The target is a STAS domain-containing protein from Nitrincola.

Target sequence: MSKVELKESTLYLSGDIVFATVVDMRDTLIELMNAQSRDAKLSVDFSGVGRVDSSALSLWLCGLRAAKNQNIQLTPLSVPPDLRSISELVGFEMTAH

Starting minibinder: SDIISAALIAALLRMADDFMEYVEDDDPDAEKEARKFIKKLRKKLKSGNATKSEIKKFLKKYLKKKNIPESLKVYIEMAIDFIDFL

Predicted complex (target, then binder):
Amino acid sequence: MSKVELKESTLYLSGDIVFATVVDMRDTLIELMNAQSRDAKLSVDFSGVGRVDSSALSLWLCGLRAAKNQNIQLTPLSVPPDLRSISELVGFEMTAH
Amino acid sequence: SDIISAALIAALLRMADDFMEYVEDDDPDAEKEARKFIKKLRKKLKSGNATKSEIKKFLKKYLKKKNIPESLKVYIEMAIDFIDFL
Repeated sequence: MSKVELKESTLYLSGDIVFATVVDMRDTLIELMNAQSRDAKLSVDFSGVGRVDSSALSLWLCGLRAAKNQNIQLTPLSVPPDLRSISELVGFEMTAH
Repeated sequence: SDIISAALIAALLRMADDFMEYVEDDDPDAEKEARKFIKKLRKKLKSGNATKSEIKKFLKKYLKKKNIPESLKVYIEMAIDFIDFL
């Protein structure tokens, strides 16, 4: 089962990030980020992630929008090879923001 | 209005393929309308001269329909994000 959890300053993603799972993961991600203080520094850890499709890039972009709205610095950790391949296809870097 | 880049077109079409796979497997009630919409979007993207402004306007107009399937609404929101970020 796909999950988003916040521990200290790291958002841990686990399970598949695909169209079937991404909406619930997005809603949880945004809820957890909105509860953070302005100017927080957060990491997003993908090490527990299984399969991804292109919706996983959309999940990351939603995180970036939420981070911008609260002036949060958002750093991706352990980006899965398949997600990195999708982002490279479209010319988008998965880096700290 | 900027012409949509090949990379952005590839992104939108890749996401359309993934979305249709999901709809076919998990949201069959949305399939007919989703397939019709995606067909229109593919035609616009493959015309060779679509602009970000034109595609975004088409997406936003469709998003405002009161009876669209929820899964299609989600795809459209994601597509707008791709245009805004990429």

All structures and outcomes here are computed predictions, and none has been measured.

Q: The binder's Asp81 forms a salt bridge with target Arg65, and its Phe85 rests against target Leu61, Leu64 and Arg65. What does Asp81Val/Phe85Met do?

A: It is predicted to stabilize the complex and becomes the working design, on which further changes build. Val81 meets target Leu61 and Cys62, while Met85 keeps phenylalanine's partners. Nonpolar packing may suit this patch better than a salt bridge, though neither change is tested alone.

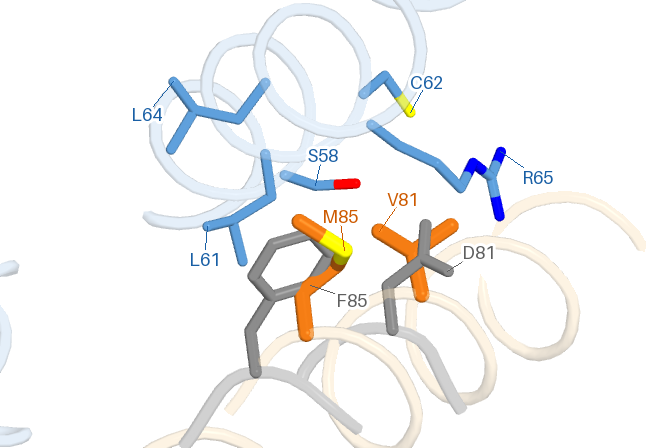
Asp81Val/Phe85Met near target Leu61, Cys62 and Arg65, with old side chains gray, new ones orange and target residues blue. These views use one predicted model apiece and draw its polar contacts as dashes; some don't hold up in repeat predictions, and the text doesn't count them.

Q: Binder Arg14 grazes target Ser54, Ile86 and Leu89, and binder Phe19 meets the target's own Phe19. How does Arg14Val/Phe19Leu fare?

A: The pair is predicted to destabilize the complex and is dropped. Val14 no longer reaches Ile86, while Leu19 still touches target Phe19. Losing contact between two aromatic rings may be the cost.

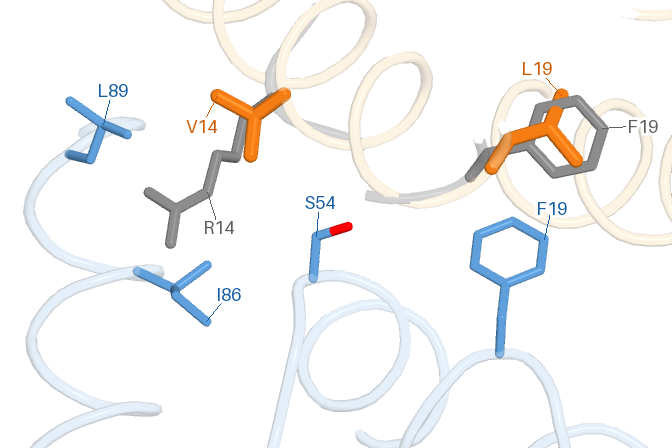
Arg14Val/Phe19Leu with target Phe19, Ser54, Ile86 and Leu89.

Q: What about Ala10Tyr/Leu86Ile, where the binder's alanine brushes target Val90 and its leucine touches target Leu61 and Phe92?

A: Predicted stability is about the same, so the working design stands. Tyr10 lies against target Leu89 and Val90, but binder Ile86 loses Phe92. Gain and loss may cancel.

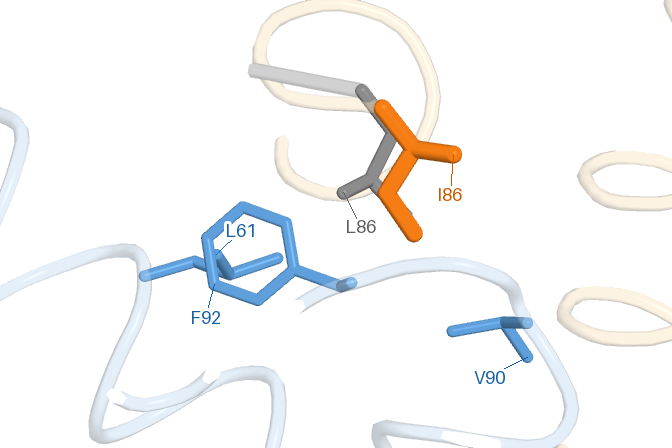
Leu86Ile beside target Leu61, Val90 and Phe92.

Q: Binder Tyr22 sits against target Phe19 and Ala20. What follows from Tyr22Phe?

A: The change is predicted to be neutral and is not kept. Phenylalanine holds both contacts, suggesting that the hydroxyl adds little.

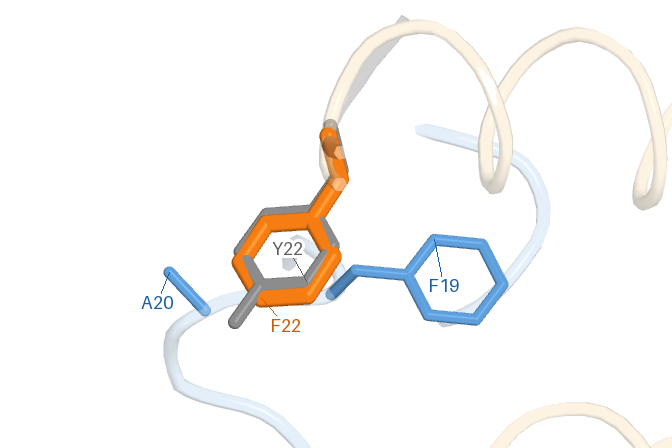
Tyr22Phe beside target Phe19 and Ala20.

Q: Binder Val74 touches target Phe19 and Val23, and binder Met85 touches target Leu61, Leu64 and Arg65. What does Val74Ile/Met85His bring?

A: Predicted stability hardly moves, and the working design stays. Ile74 keeps valine's partners, while His85 loses Leu64. Both positions seem to tolerate some variety.

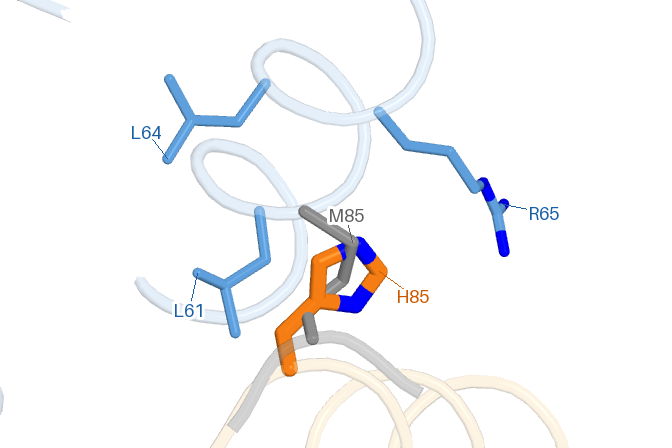
Met85His with target Leu61, Leu64 and Arg65.

Q: Binder Ala11 lies against target Val90, which binder Ala10 only brushes. How does Ala10Trp/Ala11His compare?

A: It is predicted to destabilize the complex and is set aside. Trp10 reaches target Leu89 and His11 adds target Ser54, but binder Met78 loses target Phe19 and Ser55. The bulky rings may shift the binder, or polar histidine may suit this spot poorly.

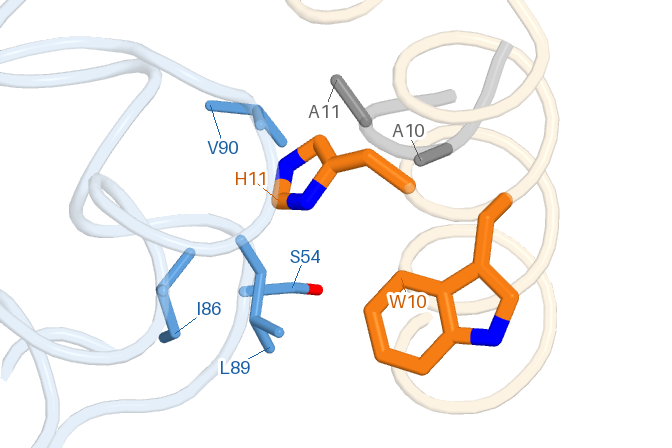
Ala10Trp/Ala11His near target Ser54, Leu89 and Val90.

Q: With binder Ala11 on target Val90 and binder Met15 on target Phe19 and Ser54, what does Ala11Phe/Met15Gln do?

A: This trial is predicted to destabilize the complex greatly, and neither change is kept. Phe11 adds target Ser54, Leu57 and Ile86, and Gln15 hydrogen-bonds to target Ser58, yet binder Val74 and Met78 lose target Phe19. The ring may be too large, or burying an amide may cost more than its hydrogen bond repays.

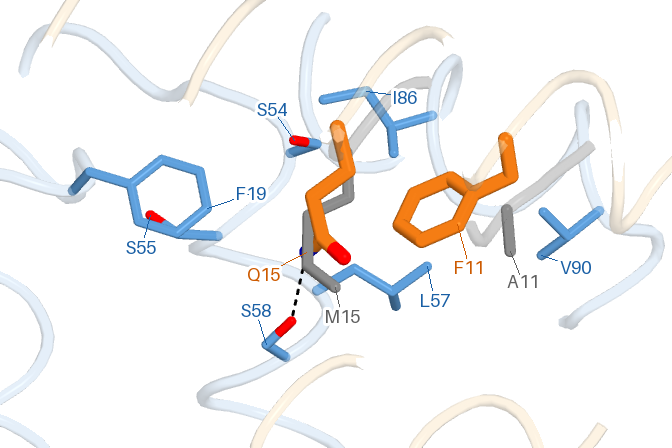
Ala11Phe/Met15Gln among target Phe19, Ser54, Leu57, Ser58 and Val90.

Q: Binder Asp18 hydrogen-bonds to target Ser54 and touches target Phe19 and the like-charged Asp53. Binder Tyr22 meets target Phe19 and Ala20. What comes of Asp18Tyr/Tyr22Trp?

A: The pair is predicted to destabilize the complex severely and is discarded. Trp22 keeps its partners, but Tyr18 loses the hydrogen bonds and target Phe19, and binder Met78 loses target Phe19 and Ser55. Crowding by two larger side chains is a plausible cause.

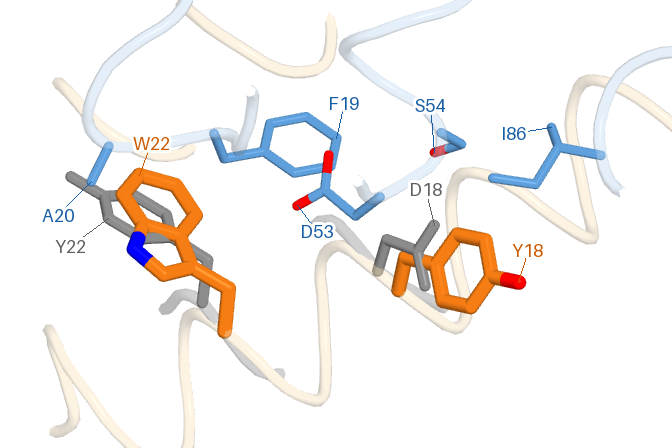
Asp18Tyr/Tyr22Trp with target Phe19, Ala20, Asp53 and Ser54.

Q: Binder Val74 contacts target Phe19 and Val23. What is the effect of Val74Asn?

A: This change is predicted to stabilize the complex and joins the working design. Asn74 keeps only Val23, while binder Tyr75 now meets target Phe19. That contact also appears in unfavorable trials, so the contacts alone do not explain the gain.

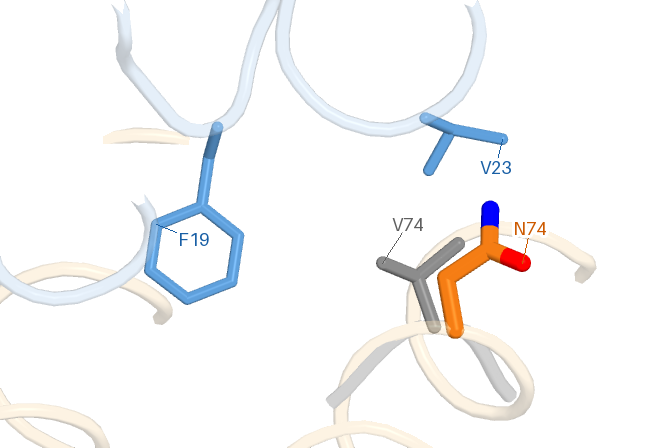
Val74Asn beside target Phe19 and Val23.

Q: Binder Tyr22 still touches target Phe19 and Ala20. How does Tyr22Phe fare alongside Asn74?

A: Predicted stability is again essentially unchanged, and tyrosine stays. Both contacts persist, so the ring probably does the work.

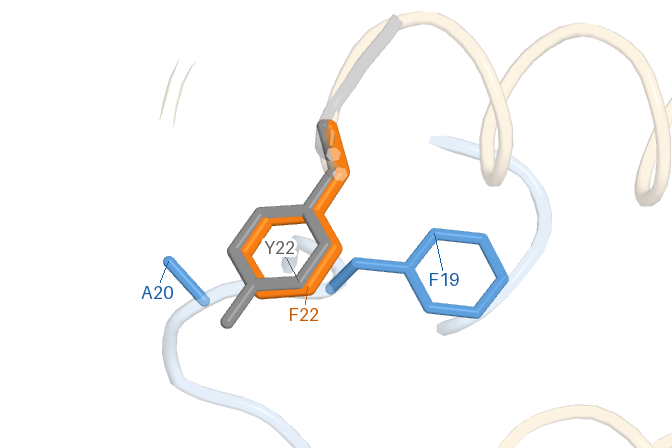
Tyr22Phe next to target Phe19 and Ala20.

Q: Binder Glu77 forms a salt bridge with target Arg26. What happens with Glu77Asp?

A: The complex is predicted to be about as stable, and glutamate stays. The shorter aspartate makes no lasting target contact, which suggests that the bridge contributes little.

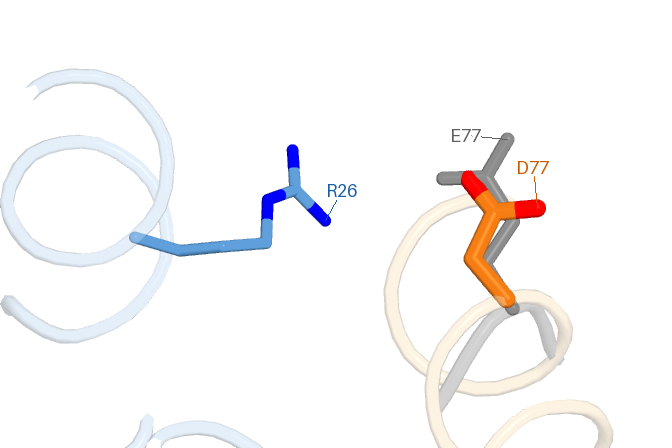
Glu77Asp near target Arg26.

Q: Binder Tyr75 touches target Phe19, and binder Leu86 touches target Leu61 and Phe92. What does Tyr75Ile/Leu86Ser do?

A: It is predicted to destabilize the complex and is dropped. Ile75 still meets target Phe19, but Ser86 only grazes Phe92. Small, polar serine probably leaves this hydrophobic patch uncovered, though losing the tyrosine could also matter.

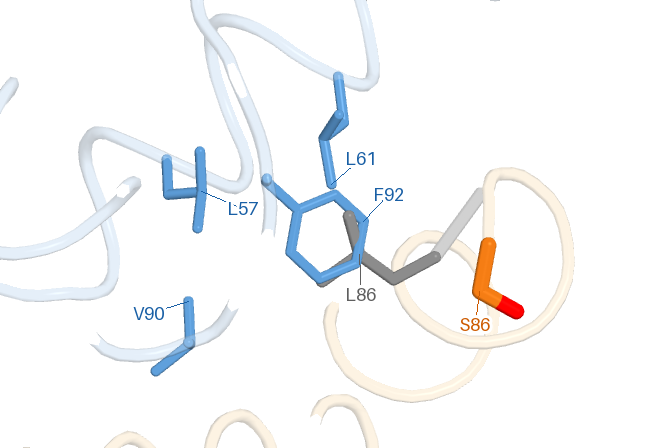
Leu86Ser with target Leu61, Val90 and Phe92.

Q: Binder Ala11 rests on target Val90, and binder Met15 on target Phe19 and Ser54. What about Ala11Leu/Met15Leu?

A: Together they are predicted to stabilize the complex, and both enter the working design. Leu11 adds target Leu57 and Leu89, and Leu15 adds target Ser55, although binder Glu77 loses its salt bridge. Leucines may fill this space without the bulk or polarity tried earlier, but the credit cannot be divided.

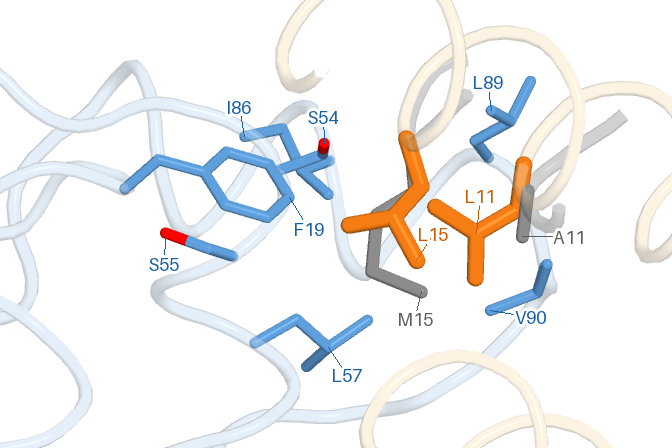
Ala11Leu/Met15Leu among target Phe19, Ser55, Leu57, Leu89 and Val90.

Q: Binder Ala10 now touches target Leu89, while binder Arg14 skims target Ser54 and Ile86. How does Ala10Glu/Arg14Ala compare?

A: It is predicted to be neutral and is not adopted. Glu10 just brushes Leu89, as Ala14 does Ser54. Both positions appear peripheral.

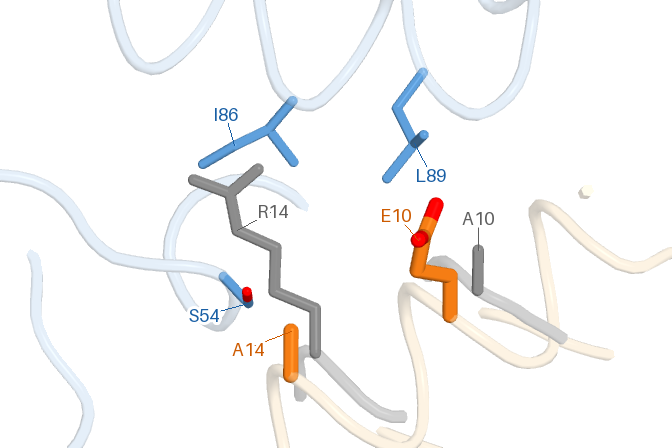
Ala10Glu/Arg14Ala near target Ser54, Ile86 and Leu89.

Q: Binder Asp18 still touches target Phe19 and Asp53 and hydrogen-bonds to target Ser54. What does Asp18Val bring?

A: Predicted stability stays level, and aspartate remains. Valine keeps the Phe19 and Asp53 contacts without the hydrogen bonds. Relief of charge repulsion may offset their loss.

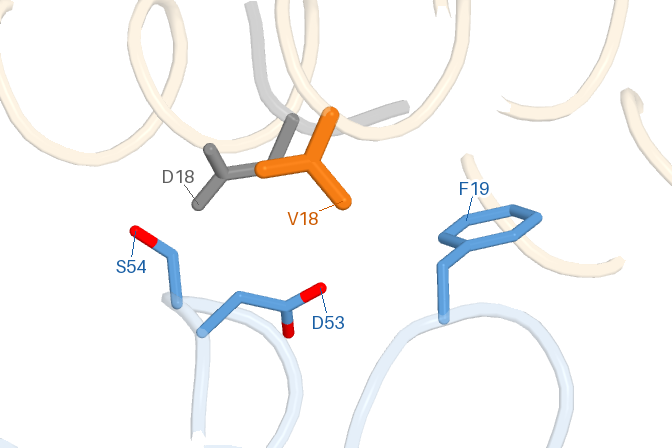
Asp18Val with target Phe19, Asp53 and Ser54.

Q: Binder Glu77 now only grazes target Arg26, and binder Leu86 meets target Leu61, Val90 and Phe92. What follows from Glu77Ala/Leu86Phe?

A: No clear shift in stability is predicted, so the working design stands. Ala77 has no steady partner, and Phe86 keeps leucine's. Either large hydrophobic residue seems adequate there.

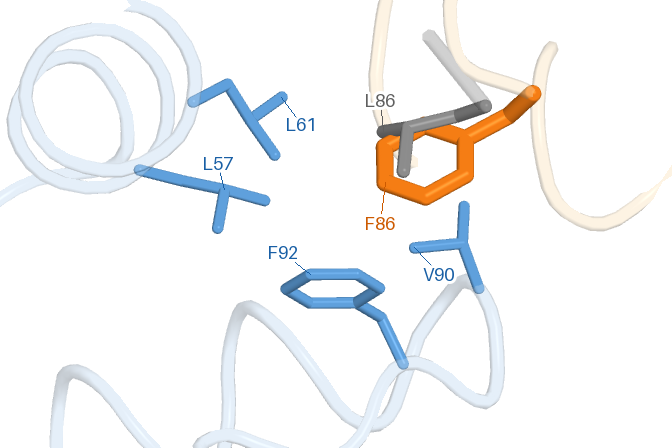
Leu86Phe beside target Leu61, Val90 and Phe92.

Q: Binder Met85 lies against target Leu61 and Arg65. What does Met85Ala do?

A: Predicted stability is much the same, and methionine stays. Alanine retains only Leu61, so a long side chain appears unnecessary.

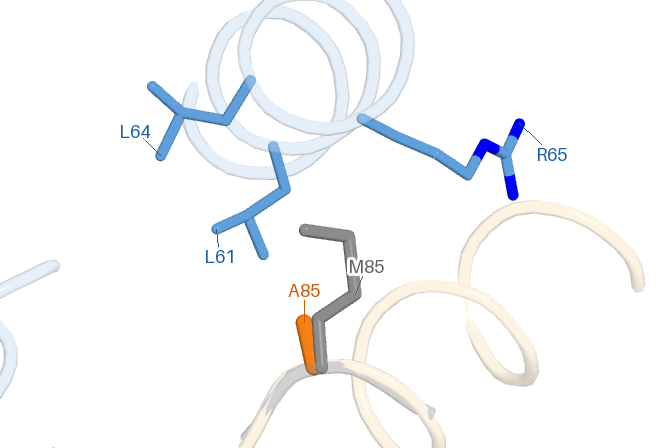
Met85Ala with target Leu61, Leu64 and Arg65.

The best design carries Ala11Leu/Met15Leu/Val74Asn/Asp81Val/Phe85Met. It is predicted to form a far more stable complex than the starting binder, with a confidently modelled interface.

Final sequence: SDIISAALIALLLRLADDFMEYVEDDDPDAEKEARKFIKKLRKKLKSGNATKSEIKKFLKKYLKKKNIPESLKNYIEMAIVFIDML

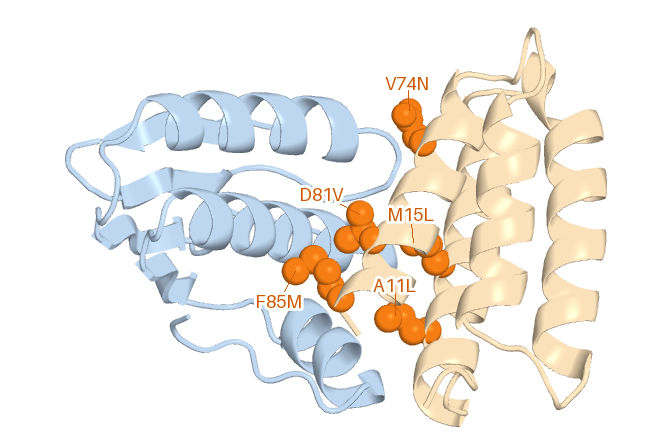
The final complex, with the target pale blue, the binder pale orange and side chains that differ from the start as orange spheres.

The predictions favor a mostly hydrophobic face on the binder's first and fourth helices. On the first, they favor leucine at 11, against target Leu57, Leu89 and Val90, paired with leucine at 15, against target Phe19, Ser54 and Ser55. Aromatic rings at binder positions 19 and 22 also meet target Phe19, and position 18 accepts a compact aspartate or valine.

On the fourth helix, they favor polar asparagine at 74 and, as part of a pair, valine at 81 against target Leu61 and Cys62. Binder Met78 and Phe82 pack around target Ser58 but are never varied. Just beyond the helix, position 86 suits a large hydrophobic residue. Binder positions 10, 14, 77 and 85 look tolerant, and the starting salt bridges seem dispensable.

The predictions disfavor combinations that put rings at binder positions 11 or 18, put polar residues at 15 or 86, or remove the ring at 19, although each of these warnings rests on paired changes.